# Side-chain swaps in an antibody against an ASCH domain-containing protein

The site on this ASCH domain-containing protein posed a mixed chemical problem. A short helix and its adjoining loop placed aromatic rings among hydroxyl, acidic and basic groups, so a binder had to cover nonpolar surface while leaving the polar groups either paired or solvated.

Target sequence: MKNEKKVLTLRICGPGFEKLAKGETKYKYREVKSFWETRLFDKKGNPKEYDEIHIINGYKTTSPKAIFEFGGLEGTEEYNGKTCFKIKLGKMLEIQNYDLGK

Starting antibody Fv: VH: QVQLVQSGAEVKKPGASVKVSCKGSGYTFFEYFMHWVRQAPGQRLEWIGEILPETGEPRYNQKFKGRVTLTVDISASTAYMELSSLRSEDTAVYYCARDIEVDMAMGIWGQGTLVTVSS VL: DVVMTQSPLSLPVTPGEPASISCRSSQSVLAGFFGNRLNWYLQKPGQSPQLLIYGASNRASGVPDRFSGSGSGTDFTLKISRVEAEDVGVYYCMQGYEIPDTFGQGTKVEIK

All structures and binding outcomes were computed, and none was measured. Numbering is sequential along each chain; antibody residues are marked heavy or light.

In the starting model, the heavy chain covered the helix around target Ser34, Phe35, Thr38 and Arg39. The light chain lay against target Glu37 and Phe41 and surrounded the loop bearing target Lys43 and Lys44. This antibody served as the first lead.

## Heavy V102S/light Y97L

Relative to the starting design, heavy V102S/light Y97L was predicted to bind worse and was not kept. Heavy Val102 had only grazed target Val32, Ser34 and Glu37, while light Tyr97 had rested against target Lys44. Losing a ring beside the lysine's hydrocarbon stem may have mattered, but the variant could not be placed reliably.

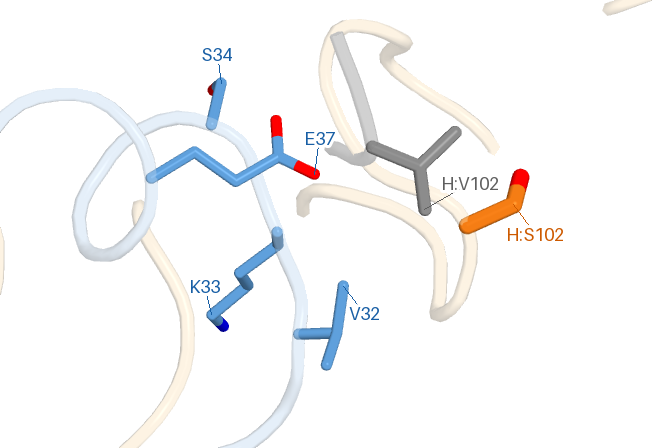
Heavy V102S is shown near target Val32, Lys33, Ser34 and Glu37, with the old side chain gray, the new one orange and target residues blue. These views use one predicted model apiece and draw its polar contacts as dashes; the text follows the consensus of the predictions, so the two can differ.

## Heavy L52D/D103G

Heavy L52D/D103G was computed to be favorable for binding and became the current lead. Heavy Leu52 had scarcely reached target Arg39, whereas aspartate formed a salt bridge with it. At heavy position 103, a backbone hydrogen bond to target Ser34 gave way to one with Glu37.

Heavy Val102 and Met104 settled against target Val32 and Glu37, respectively, although heavy Ile100 lost its hydrogen bond to target Ser34 and light Phe33 left target Glu37. Charge pairing and glycine's backbone freedom could both have contributed.

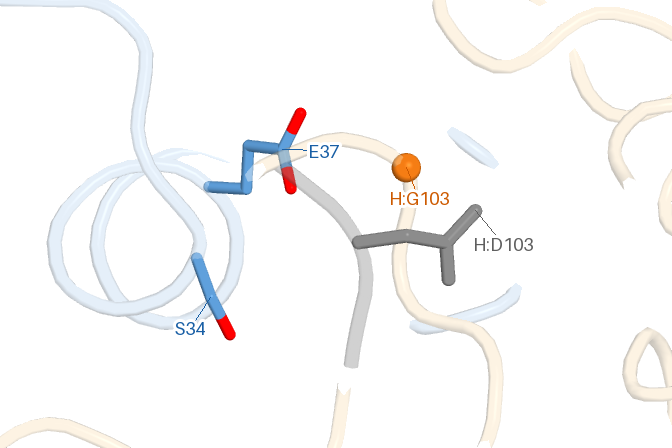
Heavy D103G is shown with target Ser34 and Glu37.

## Heavy E101A/light F34P

After heavy E101A/light F34P, the antibody was expected to bind far more loosely, so the lead stood. Heavy Glu101 had shared a backbone hydrogen bond with target Ser34, and light Phe34 had covered target Glu37, Phe41 and Gly45. No dependable structure emerged. Alanine can preserve a backbone bond, so replacing the aromatic ring with proline was the more plausible, though unproven, cause.

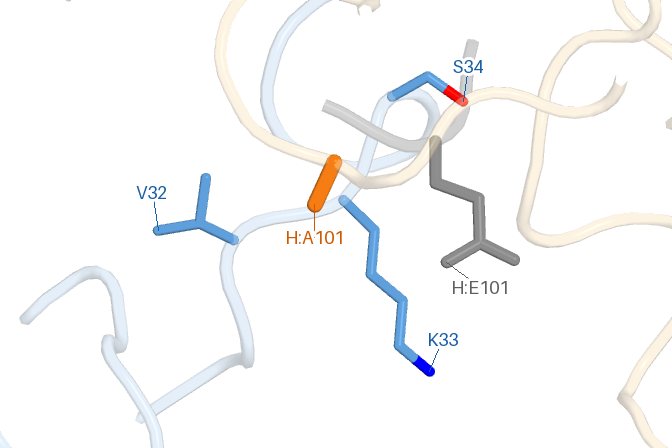
Heavy E101A is shown with target Val32, Lys33 and Ser34.

## Heavy M104N/light G32P

The modelled complex with heavy M104N/light G32P was less tight than that of the current lead, and the design was dropped. Heavy Met104 had lain against target Glu37 and Thr38; asparagine instead hydrogen-bonded to target Ser34 and Thr38. Light position 32 stayed at the margin of target Lys44.

The neighbors also shifted. Heavy Phe30 moved from target Phe35 to Tyr59, heavy Phe33 gained target Phe35 and Arg39, and heavy Tyr32 and Glu54 lost packing on the helix. The new hydrogen bonds apparently did not offset the rearrangement or the proline's constraint.

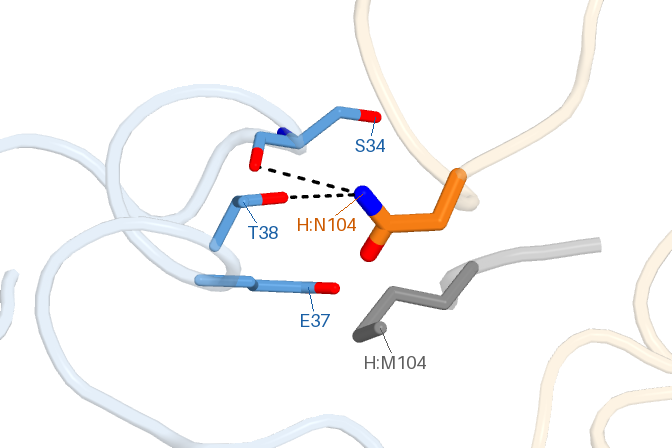
Heavy M104N is shown with target Ser34, Glu37 and Thr38.

## Heavy M104N/light E98W

Relative to the current lead, heavy M104N/light E98W greatly weakened the predicted association and was discarded. It removed both the methionine on the helix and the salt bridge from light Glu98 to target Lys44. Without a trustworthy model, these losses could not be separated from the effect of tryptophan's bulk.

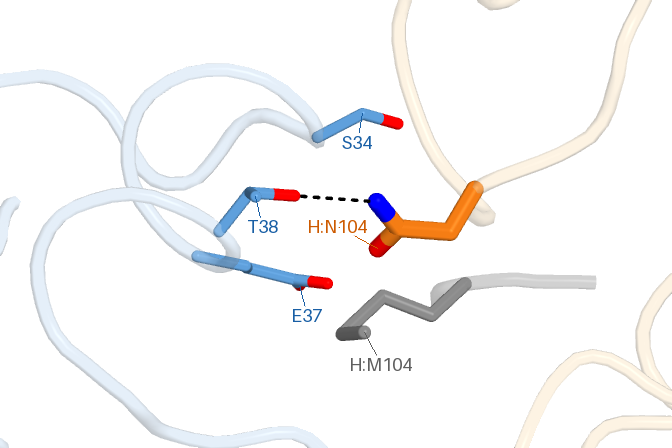
Heavy M104N appears beside target Ser34, Glu37 and Thr38.

## Heavy F33Y/light G32P

Heavy F33Y/light G32P was predicted to bind far worse than the current lead, which was retained. Heavy Phe33 had pressed on target Thr38, and light Gly32 had skimmed target Lys44 and Gly45. The added hydroxyl may have crowded the helix, or proline may have distorted the light-chain loop, but the variant's placement was uncertain.

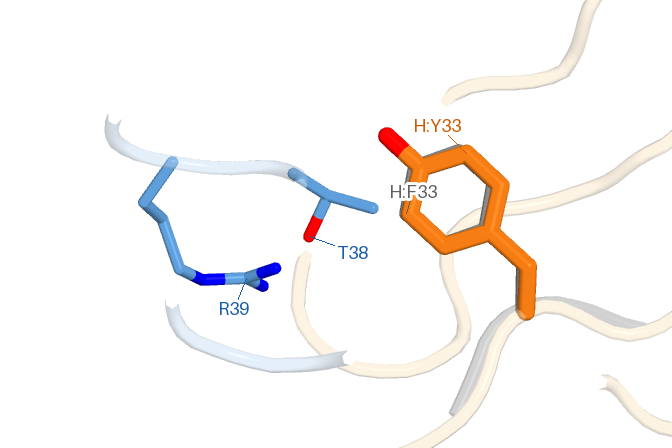
Heavy F33Y, laid onto the earlier design's pose, is shown with target Thr38 and Arg39.

## Heavy E54F

Heavy E54F was favorable for predicted binding and was carried forward. The glutamate had contacted target Phe35 and formed a salt bridge with target Arg39; phenylalanine packed against both. With heavy Asp52 already pairing that arginine, a second acid was probably worth less than a ring able to cover both aromatic and guanidinium surfaces.

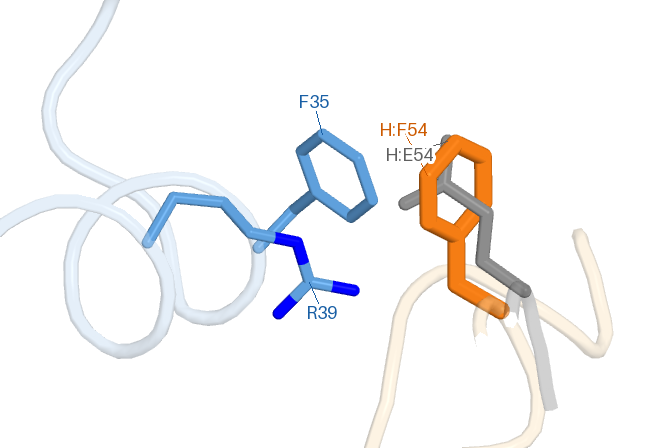
Heavy E54F is shown with target Phe35 and Arg39.

## Heavy F33I/light G32P

After heavy F33I/light G32P, computed binding was far looser, and neither swap was kept. Isoleucine maintained the contact with target Thr38, and proline moved against target Gly45. However, light Phe33 lost its backbone hydrogen bond to that glycine, light Ala31 left target Lys44, and heavy Met104 left target Thr38. Every design containing light Pro32 had fared poorly, suggesting a distorted loop, although that swap was never tested alone.

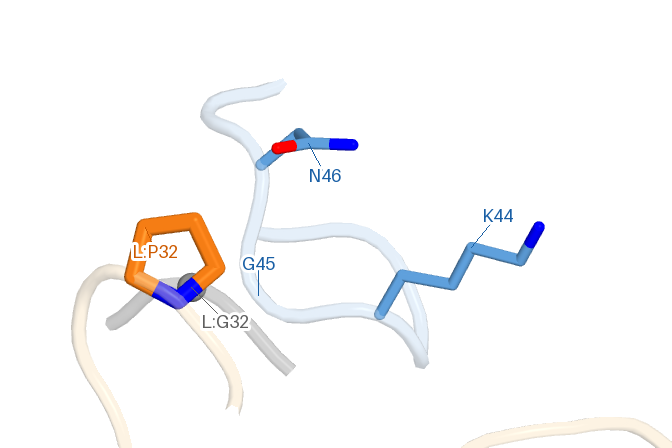
Light G32P is shown with target Lys44, Gly45 and Asn46.

## Heavy Y32R

The heavy Y32R variant was modelled to bind far less tightly than the current lead and was set aside. Tyrosine had packed against target Ser34, which arginine hardly reached. A flat ring seemed to suit this spot better than a flexible cation, though the contact change alone did not explain so large a penalty.

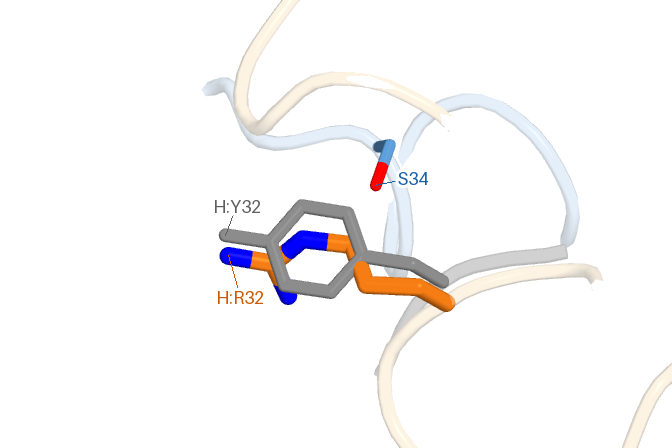
Heavy Y32R is shown with target Ser34.

## Heavy E31I/light R37E

Heavy E31I/light R37E weakened the computed association, leaving the lead unchanged. Isoleucine rested on target Phe35, which heavy Glu31 had only brushed. Light Arg37 had donated a hydrogen bond to the backbone of target Lys43, and glutamate relieved the like-charge pairing but lost that bond. Light Phe33 gained packing on target Gly45, while heavy Met104 lost target Thr38. The backbone bond may have outweighed the repulsion.

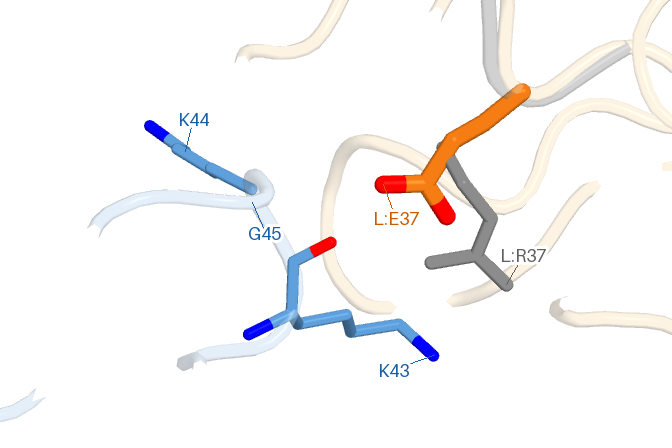
Light R37E is shown with target Lys43, Lys44 and Gly45.

## Heavy F33T/D99T

Heavy F33T/D99T was predicted to bind better than the current lead and replaced it. Heavy Thr99 hydrogen-bonded to target Ser34, which the aspartate had barely met, and heavy Glu31 closed onto target Phe35. Heavy positions 33 and 104 both gave up packing on target Thr38. A smaller side chain and a new polar contact may together have reseated the helix.

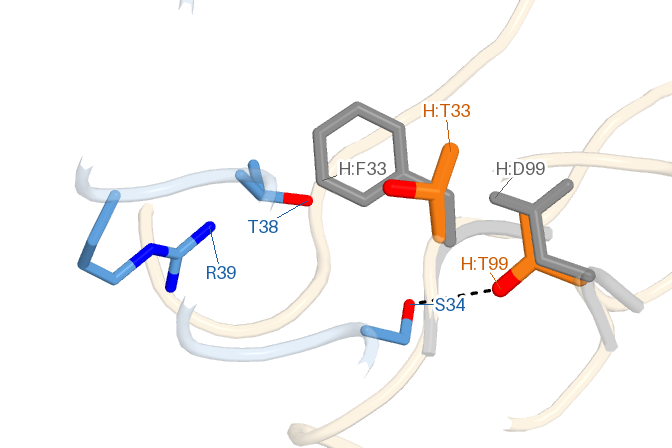
Heavy F33T/D99T is shown with target Ser34, Thr38 and Arg39.

## Light D101E

Light D101E was roughly neutral for predicted binding and was not adopted. Either acid formed a salt bridge with target Lys43, whose flexible side chain presumably accommodated the extra methylene. Heavy Arg59 no longer sat near that lysine, with no evident benefit.

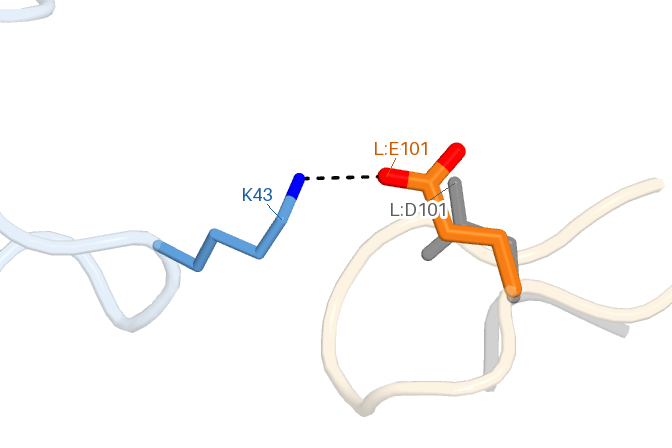
Light D101E is shown with target Lys43.

## Heavy V102I/G103P

After heavy V102I/G103P, the antibody was expected to bind more loosely, and the lead was kept. Isoleucine lost the valine's packing on target Val32. Proline, which lacks an amide hydrogen, leaned on target Glu37 without the glycine's backbone hydrogen bond. Heavy Glu31 and Met104 also withdrew from target Phe35 and Glu37, respectively, consistent with a bulkier, stiffer loop fitting less well.

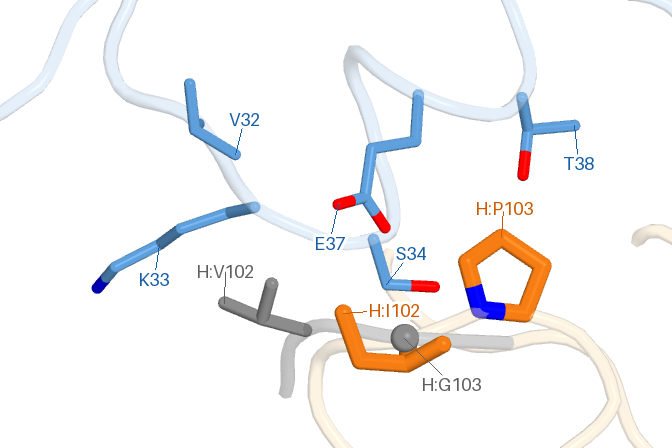
Heavy V102I/G103P is shown with target Val32, Lys33, Ser34, Glu37 and Thr38.

## Light E98G

The modelled complex with light E98G was about as tight as that of the current lead, which stayed in place. Glycine gave up the salt bridge to target Lys44 and only grazed target Lys43. That ion pair probably contributed little, as is common where water competes for both charges.

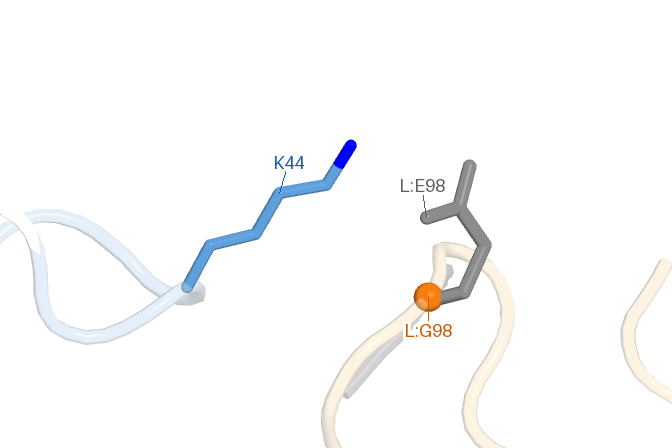
Light E98G is shown with target Lys44.

## Heavy D52I

Relative to the current lead, heavy D52I weakened the predicted association and was rejected. The salt bridge to target Arg39 disappeared, and isoleucine found no lasting contact. Light Gly32 also lost a backbone hydrogen bond to target Lys44, and heavy Arg59 moved away from target Lys43. This single swap supported a specific role for the aspartate.

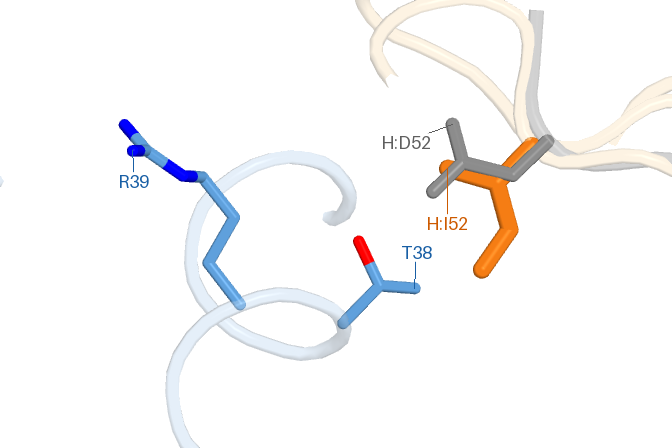
Heavy D52I is shown with target Thr38 and Arg39.

## Light A31Y/R37Y

Light A31Y/R37Y was predicted to bind far worse than the current lead and was not kept. Light Ala31 had fitted against target Lys44, and light Arg37 had bonded to the backbone of target Lys43. The tyrosines may have crowded this loop, but no reliable structure was available to confirm it.

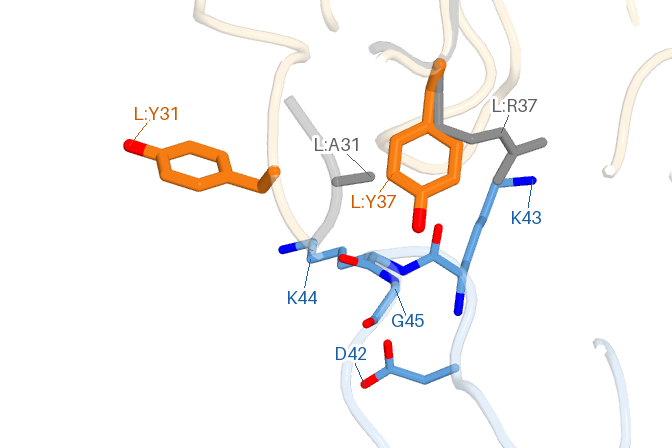
Light A31Y/R37Y, laid onto the earlier design's pose, is shown with target Asp42, Lys43, Lys44 and Gly45.

## What the predictions favored

The best design combined heavy F33T/L52D/E54F/D99T/D103G with the unchanged light chain. It was predicted to bind far better than the start, with a confidently modelled interface.

Final sequence: VH: QVQLVQSGAEVKKPGASVKVSCKGSGYTFFEYTMHWVRQAPGQRLEWIGEIDPFTGEPRYNQKFKGRVTLTVDISASTAYMELSSLRSEDTAVYYCARTIEVGMAMGIWGQGTLVTVSS VL: DVVMTQSPLSLPVTPGEPASISCRSSQSVLAGFFGNRLNWYLQKPGQSPQLLIYGASNRASGVPDRFSGSGSGTDFTLKISRVEAEDVGVYYCMQGYEIPDTFGQGTKVEIK

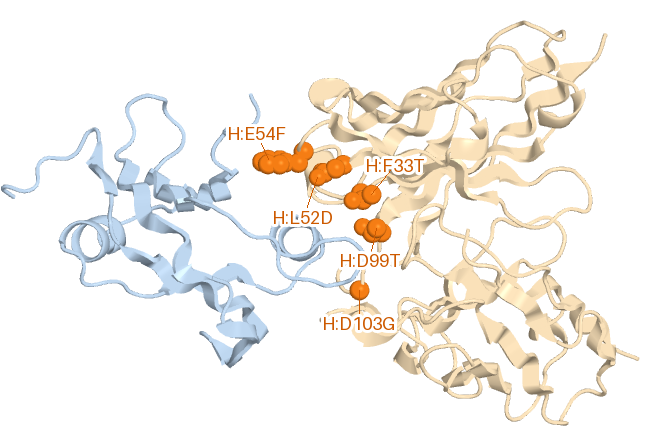
The final complex is shown with the target pale blue, the antibody pale orange and side chains that differ from the start as orange spheres.

Along the helix, the predictions favored an acid at heavy 52 for target Arg39 and an aromatic ring at heavy 54 across target Phe35 and Arg39. Target Ser34 was best served by heavy Tyr32 and Thr99, the latter tested only alongside heavy Thr33. Heavy Val102, Gly103 and Met104 suited the surface around target Val32 and Glu37.

On the target loop, the favored designs kept light Phe33 and Phe34 over target Phe41, small residues at light 31 and 32, and light Arg37 bonded to the backbone of target Lys43. Either acid served at light 101, whereas the charge at light 98 was dispensable. The predictions argued against arginine at heavy 32 and isoleucine at heavy 52 and, from paired swaps only, against prolines in the contacting loops and added bulk beside the target lysines.